Side-chain substitutions in a minibinder against a restriction endonuclease

The binder covers a surface of strands, loops and a short helical segment on its target, a restriction endonuclease from Alphaproteobacteria. Arginines and lysines lie among polar and hydrophobic side chains across this site. Nothing here is measured in the laboratory: structures and binding outcomes alike are computed predictions.

Target sequence: MIDLKDAPVSALLELHGDVLAELRRRDVVRSANNPTGNYGELLFSKAFGWTLNGNSSADADAICVEGLRYQIKCRRLATSEGSRHLGFIRRLPERPFDKLAAVLLDDKFRVIRGAIIPYDVVEPRASYVDSVKAWKFILRDSVWEIPGVMNVTADLRAAEQSI

Starting binder, 84 residues: SIELLISRVNRLRYVTEYAKDAWEESGGRSPSIRRALDALRRAFAAAQAELAAQGVPDELGDESDEESMENERIFEQLAREAAQ

Predicted structure:
Amino acid sequence: MIDLKDAPVSALLELHGDVLAELRRRDVVRSANNPTGNYGELLFSKAFGWTLNGNSSADADAICVEGLRYQIKCRRLATSEGSRHLGFIRRLPERPFDKLAAVLLDDKFRVIRGAIIPYDVVEPRASYVDSVKAWKFILRDSVWEIPGVMNVTADLRAAEQSI
Amino acid sequence: SIELLISRVNRLRYVTEYAKDAWEESGGRSPSIRRALDALRRAFAAAQAELAAQGVPDELGDESDEESMENERIFEQLAREAAQ
Repeated sequence: MIDLKDAPVSALLELHGDVLAELRRRDVVRSANNPTGNYGELLFSKAFGWTLNGNSSADADAICVEGLRYQIKCRRLATSEGSRHLGFIRRLPERPFDKLAAVLLDDKFRVIRGAIIPYDVVEPRASYVDSVKAWKFILRDSVWEIPGVMNVTADLRAAEQSI
Repeated sequence: SIELLISRVNRLRYVTEYAKDAWEESGGRSPSIRRALDALRRAFAAAQAELAAQGVPDELGDESDEESMENERIFEQLAREAAQ
């Protein structure tokens, strides 16, 4: 464990740069402005063998071997009470995915909880927001209780250990 | 620069939506959230007008997972400042 409390600012900035460079070398960070989303995609791909779509404008982020399409959302929570707003989903009524894959991480990027949520669970629980032309979905704890929702926390934790 | 203005317009668009959510969740009863929302609406409108004055279309940009968390945090800071 690195003791950060006594480190000079310059050492912390150098460590940050070294960490980012190594993550880029490992292809964990592909976009400098979306490391959380990139890591979420990596976790799901490792856990389930999905093929990731590299095109950020595509409707789905990944496809499994059976051809099911997945959108992947990742939220890093600063506290256990952190927001469960997964951001915005475009063209939801057009069925842009078959399932929504969501992972919640703590502030150290450790897996807290994960779910794979069928489109038919997401769509009726989402709200349209006209200003951004997209749908909002809040990942409440009760979502894990809905029939058809898979708890994939253990699968994601196993992937976390193998990366 | 035009790139900075485009980026600011898009950020204000999303930050304002997090403020609207908070206002609705408060049942329309939080003065600090209302003040933050009103300030965001004015800033967004002003940025849009500036973009239009430059002849640049106001194209809707995407929001990554990282940006979503950052934009929500920006709203939360504004609401805390409005409470003081």

The binder's first helix lies against target His85, Phe88 and the stretch from Val129 to Lys136. A binder loop passes target Arg90, and the third helix reaches target Asn34 to Gly37 and Cys74 to Arg76. Each candidate makes one substitution in the working design, the best design up to that point, and a substitution is carried forward only where stated.

1. The first candidate has aspartate in place of Glu17, a first-helix residue that rests on target Val129 and hydrogen-bonds to target Ser131. The predicted verdict is greatly reduced binding. No reliable binding arrangement emerges. Aspartate keeps the charge but is one carbon shorter, which suggests that reach matters here.

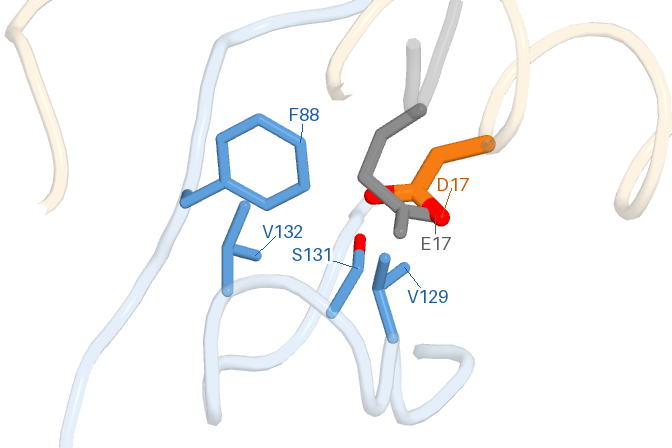
Aspartate in place of binder Glu17 near target Phe88, Val129, Ser131 and Val132, with the old side chain gray, the new one orange and target residues blue. These views use one predicted model apiece and draw its polar contacts as dashes; a bond that most other predictions lack is treated as absent in the text.

2. Arginine takes the place of Tyr14, which extends from the first helix onto target Phe88 and Val132 and hydrogen-bonds to target Arg90. In models of the complex, this variant binds far less favorably than the working design. Its position on the target is uncertain. The likely cost is the loss of a ring that combines packing with a hydrogen bond, perhaps compounded by repulsion from Arg90.

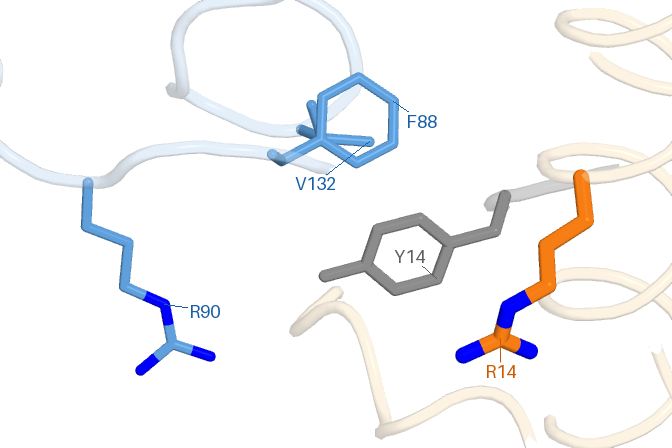
Arginine in place of binder Tyr14, with target Phe88, Arg90 and Val132.

3. This candidate carries alanine in place of Leu60, a loop residue lying against target Arg90, Val132 and Lys133. The prediction classes it as roughly affinity-neutral. Alanine retains only the Val132 contact, while binder Arg13 gains one with target Ser131. Leucine's extra bulk appears dispensable, although the working design keeps it.

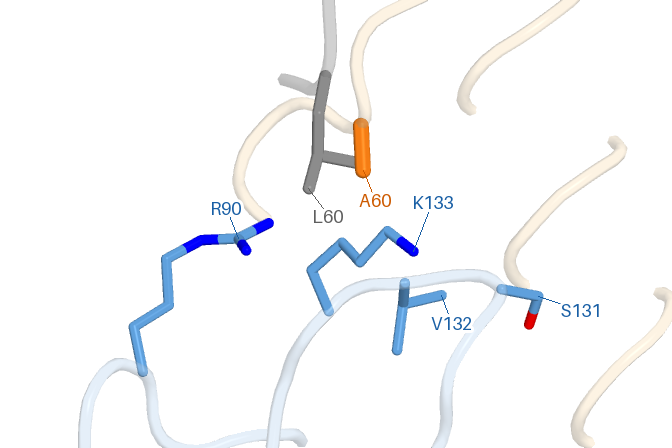
Alanine in place of binder Leu60, with target Arg90, Ser131, Val132 and Lys133.

4. Histidine stands in place of Glu72, a third-helix residue that forms a salt bridge with target Arg75 and a hydrogen bond with target Ser83. When it comes to this substitution, predicted binding gets much worse. The binder cannot be placed with confidence, so it is unclear whether the lost contacts or the new ring is responsible.

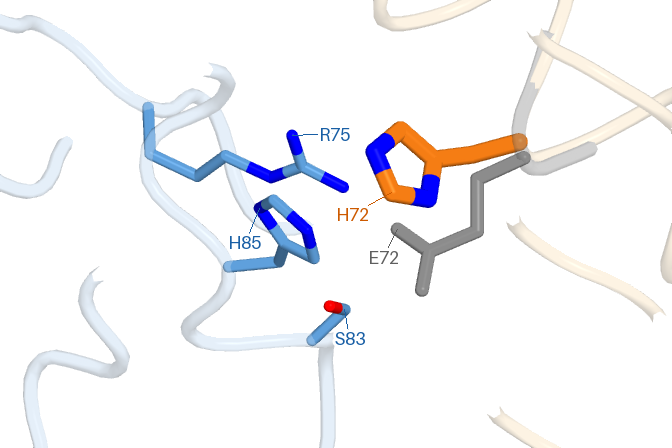
Histidine in place of binder Glu72, overlaid on the earlier pose with target Arg75, Ser83 and His85.

5. Tyrosine takes the place of Glu66 in the third helix. The glutamate sits against target Asn34 and Pro35, hydrogen-bonds through its backbone to Asn34, and bonds to both the side chain and backbone of target Thr36. The computed verdict is reduced binding. Tyrosine keeps the Asn34 and Pro35 contacts and adds target Asn33, but both Thr36 bonds disappear, as does the bond from binder Asp65 to the backbone of target Cys74. The added packing probably fails to repay these polar losses.

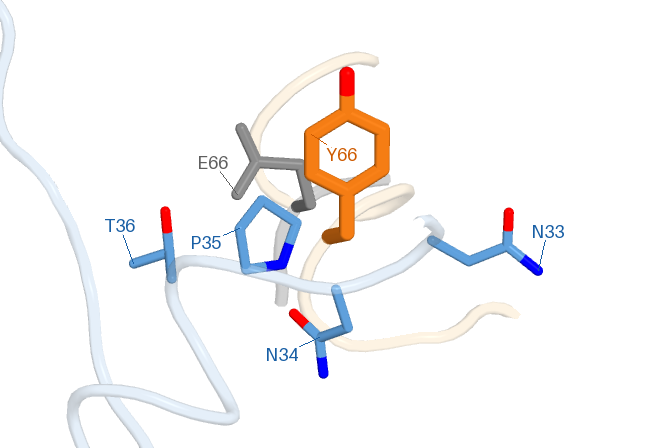
Tyrosine in place of binder Glu66, with target Asn33, Asn34, Pro35 and Thr36.

6. The next candidate has glutamine in place of Glu63, a loop residue that only grazes target Gly87 and Phe88. In the modelled complex, it binds far less favorably than the working design. Glutamine makes no lasting target contact. So small a change in contacts does not explain the result, though the negative charge may matter near this basic surface.

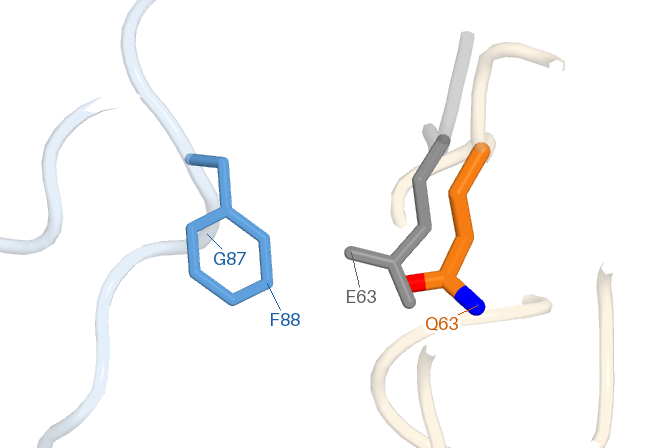
Glutamine in place of binder Glu63, with target Gly87 and Phe88.

7. Alanine stands in place of Met69, which projects from the third helix onto target Thr36, Arg75 and Arg76. The predicted classification is affinity-reducing. Alanine merely brushes target Asn34, and the binder shifts, bringing its Glu17 onto target Phe88 and its Asp21 onto target His85. Binder Asp65 loses its contacts with target Gly37 and Cys74 and nears the like-charged target Asp61, while binder Glu66 loses its backbone bond to Asn34. Methionine may therefore help seat the third helix.

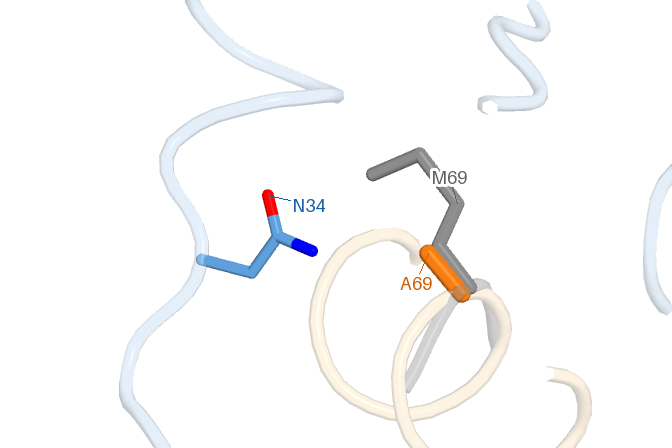
Alanine in place of binder Met69 near target Asn34, with the old binder overlaid on the new pose.

8. Leucine takes the place of Glu66, the residue that meets target Asn34 and Pro35 and hydrogen-bonds to target Thr36. With this substitution, computed binding gets much worse. Leucine finds no stable partner, and binder Met69 comes away from target Arg75. Leucine and tyrosine both forfeit the Thr36 bonds, but leucine also loses the neighboring contacts, which may explain its larger penalty.

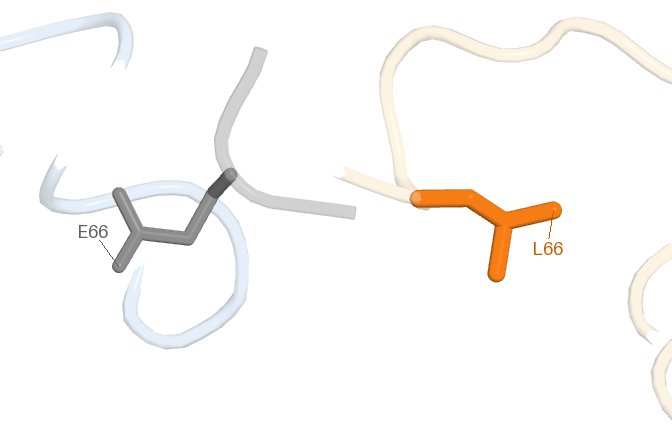
Leucine in place of binder Glu66, with the old binder overlaid on the new pose and no target residue near enough to draw.

9. This candidate carries asparagine in place of Lys20, a first-helix residue without a persistent target contact. The predicted verdict is essentially unchanged binding. Asparagine also stays clear of the target, which probably explains the tolerance. The working design retains lysine.

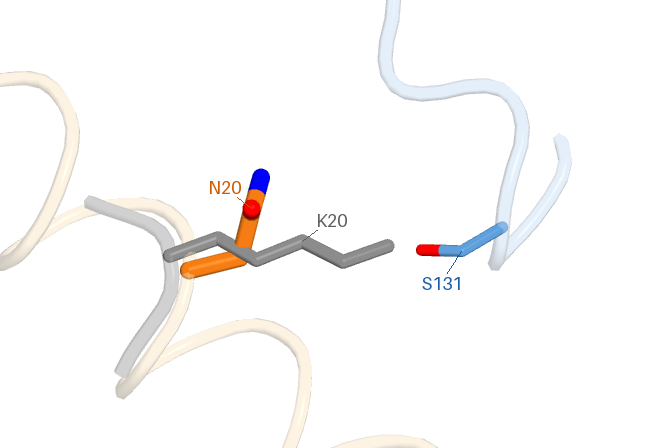
Asparagine in place of binder Lys20, with target Ser131.

10. Leucine stands in place of Tyr14, whose ring meets target Phe88 and Val132 and which hydrogen-bonds to target Arg90. In models of the complex, the variant binds far less favorably than the working design. No dependable arrangement is found. Taken with the arginine result, this suggests that neither length nor hydrophobicity alone replaces tyrosine's flat ring and hydroxyl.

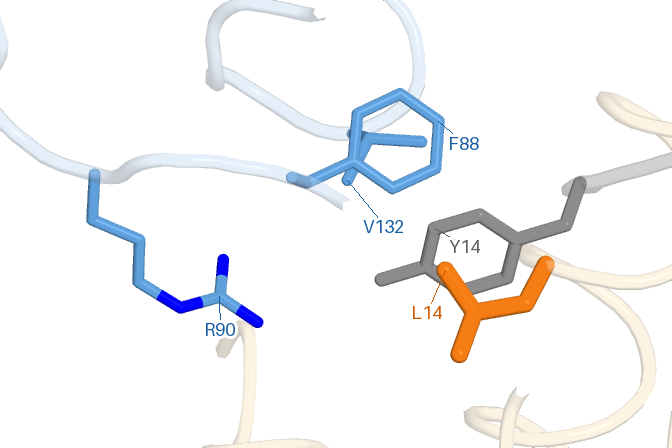
Leucine in place of binder Tyr14, with target Phe88, Arg90 and Val132.

11. Tryptophan takes the place of Met69, which lies across target Thr36, Arg75 and Arg76. The computation classes this substitution as affinity-reducing. Tryptophan keeps only the Arg76 contact, although binder Glu17 gains target Phe88, binder Asp65 gains Thr36, and binder Glu72 bonds to the backbone of target Ser83. With alanine also disfavored, the site seems to suit a flexible chain of intermediate size.

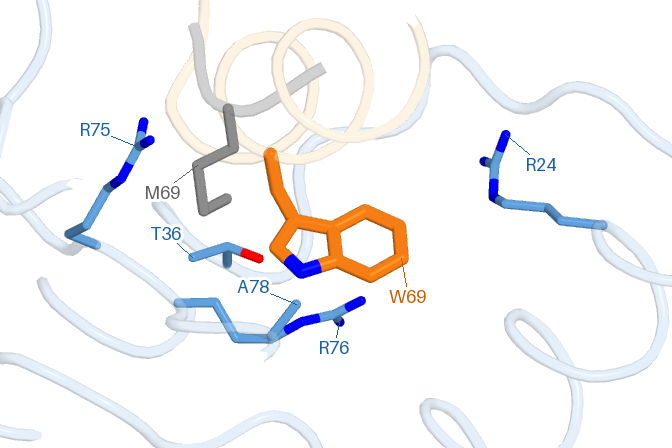
Tryptophan in place of binder Met69, with target Arg24, Thr36, Arg75, Arg76 and Ala78.

12. The next candidate has methionine in place of Ser68, a third-helix residue hydrogen-bonded to target Arg75. As for this substitution, predicted binding gets much worse. The binder has no well-defined placement. Methionine lacks the hydroxyl and may also be too long for the space beside Arg75.

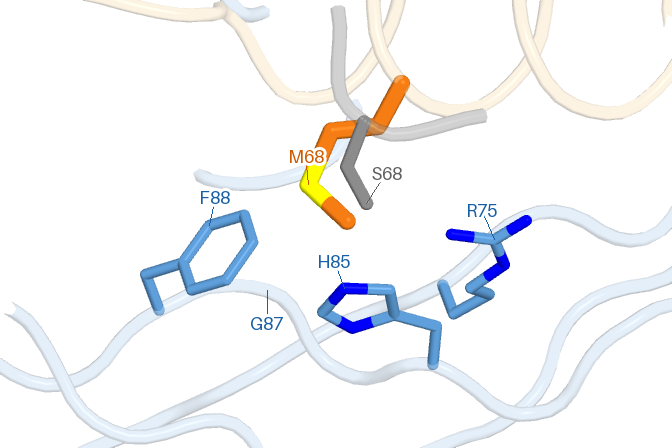
Methionine in place of binder Ser68, with target Arg75, His85, Gly87 and Phe88.

13. Glutamate stands in place of Leu60, the loop residue against target Arg90, Val132 and Lys133. The computed verdict is reduced binding. Glutamate still touches Val132 and Lys133 but leaves Arg90 and forms no salt bridge. Alanine loses the Arg90 contact without evident cost, so the penalty more likely comes from an unpaired charge beside the hydrophobic valine.

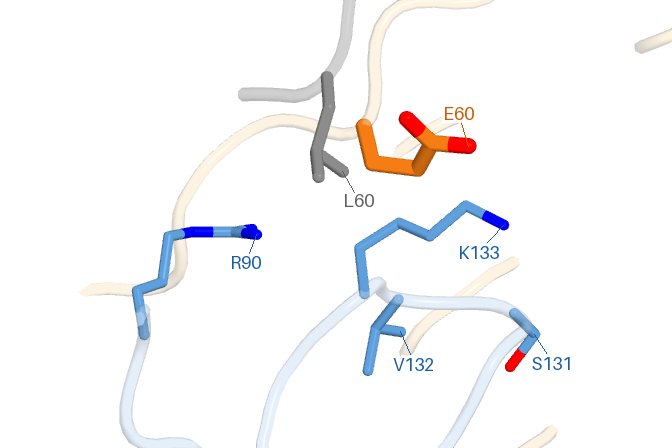
Glutamate in place of binder Leu60, with target Arg90, Ser131, Val132 and Lys133.

14. Threonine takes the place of Glu72, the partner of target Arg75 and Ser83. In the modelled complex, this variant binds far less favorably than the working design. No trustworthy arrangement is available to explain the result. Threonine branches close to the backbone and generally suits helices poorly, which may contribute.

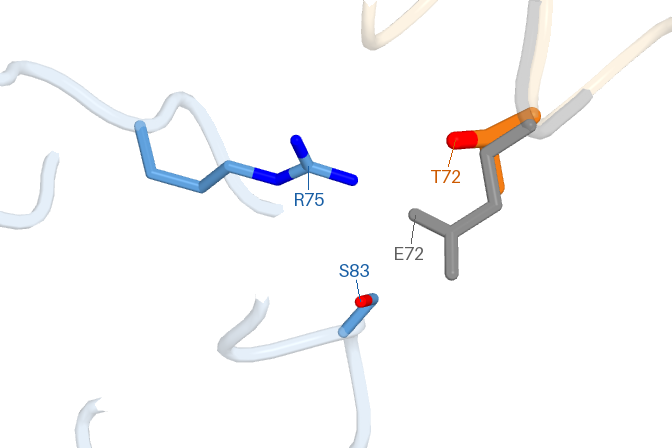
Threonine in place of binder Glu72, overlaid on the earlier pose with target Arg75 and Ser83.

15. This candidate carries methionine in place of Asp65, a third-helix residue that touches target Gly37 and Cys74 and hydrogen-bonds to the Cys74 backbone. The predicted classification is strongly affinity-reducing. Methionine settles against target Thr36, Cys74 and Leu86 without that bond. Nonpolar packing seems a poor exchange for a carboxylate near target Lys73 and Arg75.

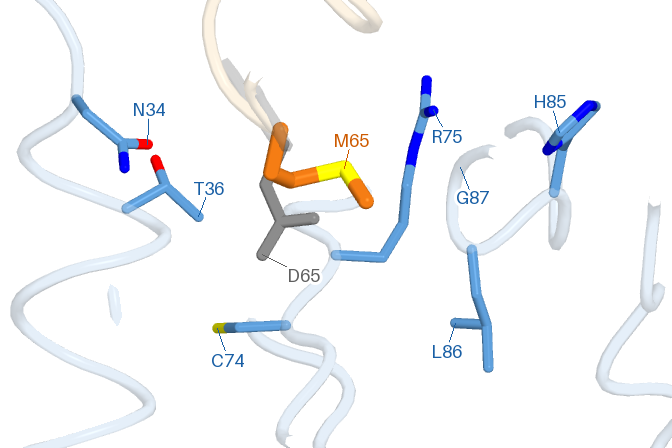
Methionine in place of binder Asp65, with target residues including Thr36, Cys74, Arg75 and Leu86.

16. Asparagine stands in place of Glu72, which pairs with the charge of target Arg75 and hydrogen-bonds to target Ser83. When it comes to asparagine, predicted binding gets better, and this candidate becomes the working design. Asn72 only skims Ser83, but binder Asp65 now forms a salt bridge with Arg75, binder Glu24 forms one with target Lys136, and binder Glu76 bonds to the Ser83 backbone. Binder Asp21 and Asp65 lose their packing against target Lys136 and Gly37 respectively, and binder Glu66 loses its backbone bond to target Asn34. The benefit probably comes from these redistributed contacts, though they do not show why histidine and threonine behave so differently.

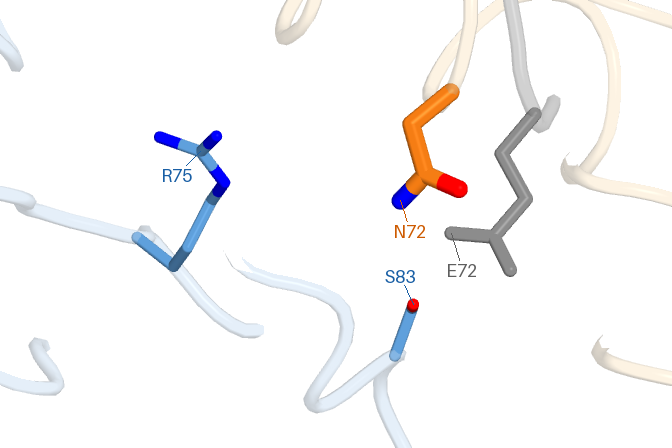
Asparagine in place of binder Glu72, with target Arg75 and Ser83.

17. In the design carrying Asn72, isoleucine takes the place of Arg13, a first-helix residue resting on target Val132. The predicted verdict is greatly reduced binding. The binder's placement becomes uncertain. The Val132 contact alone hardly explains so large an effect, although a short, branched side chain may fail to reach where arginine does.

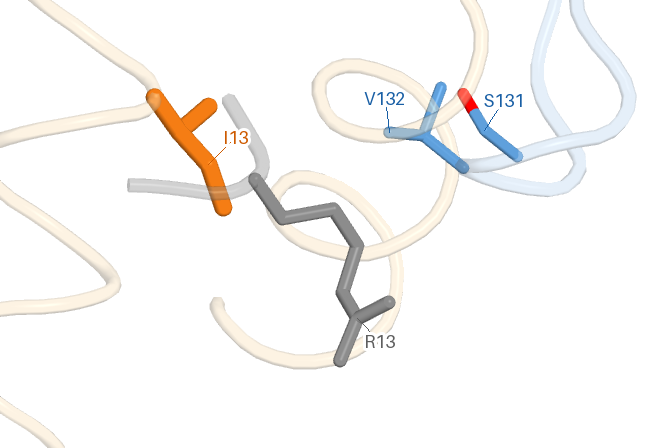
Isoleucine in place of binder Arg13, overlaid on the earlier pose with target Ser131 and Val132.

18. Tyrosine stands in place of Asp21, a first-helix residue that in the working design touches target His85 and forms a salt bridge with target Lys136. In models of the complex, this variant binds more favorably than the working design, and the substitution is kept. Tyrosine gives up the salt bridge and lies against His85 and target Ile138. Its ring probably covers this patch better, while binder Glu24 still supplies a partner for Lys136.

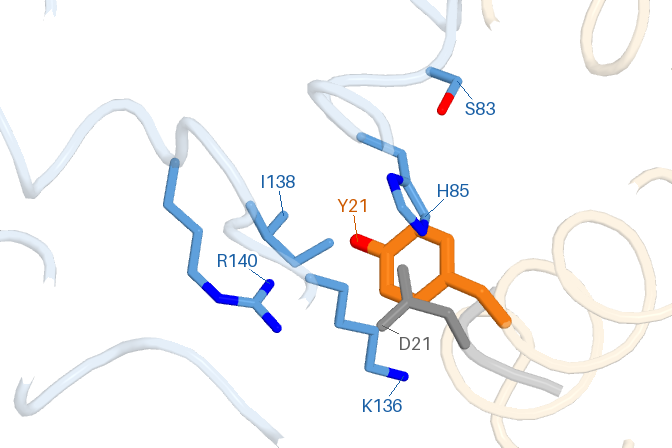
Tyrosine in place of binder Asp21, with target Ser83, His85, Lys136, Ile138 and Arg140.

The best design overall combines asparagine in place of Glu72 with tyrosine in place of Asp21. It is predicted to bind far better than the starting design, and its interface is modelled with confidence.

Final binder sequence: SIELLISRVNRLRYVTEYAKYAWEESGGRSPSIRRALDALRRAFAAAQAELAAQGVPDELGDESDEESMENNRIFEQLAREAAQ

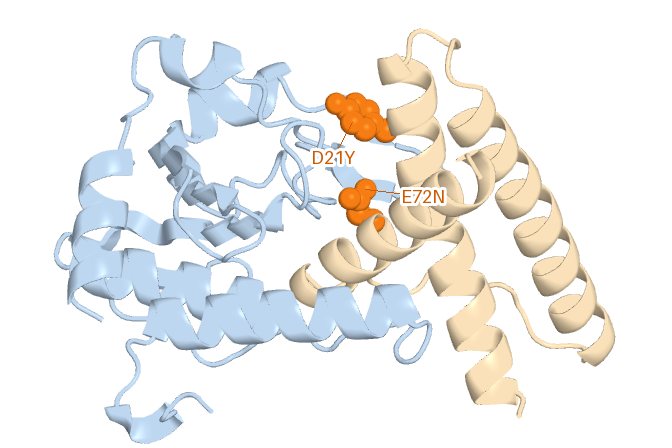
The whole final complex, with the target pale blue, the binder pale orange and side chains that differ from the start as orange spheres.

On the binder's first helix, the predictions favor aromatic packing flanked by long charged side chains. Tyr14 covers target Phe88 and Val132 and bonds to target Arg90, Tyr21 covers target His85 and Ile138, and Glu17 reaches target Ser131. Arginine is preferred to isoleucine at binder position 13. Binder Tyr18 adds packing, and binder Glu24, Glu25 and the loop residue Asp62 pair with target Lys136, Arg140 and Arg90 respectively, although no candidate varies these four positions.

In the binder's loop and third helix, the predictions favor acids at positions 63, 65 and 66. Of these, only Asp65 has clear final contacts, its salt bridges with target Lys73 and Arg75. They also favor a small hydrogen-bonding serine at 68, a flexible methionine at 69 against target Thr36 and Arg75, and asparagine at 72. Binder position 20 tolerates asparagine, and position 60 tolerates alanine but not glutamate. The predictions disfavor shortening Glu17, removing the ring of Tyr14, greatly resizing Met69, placing histidine or threonine at 72, and exchanging the polar groups at 65, 66 or 68 for hydrophobic bulk.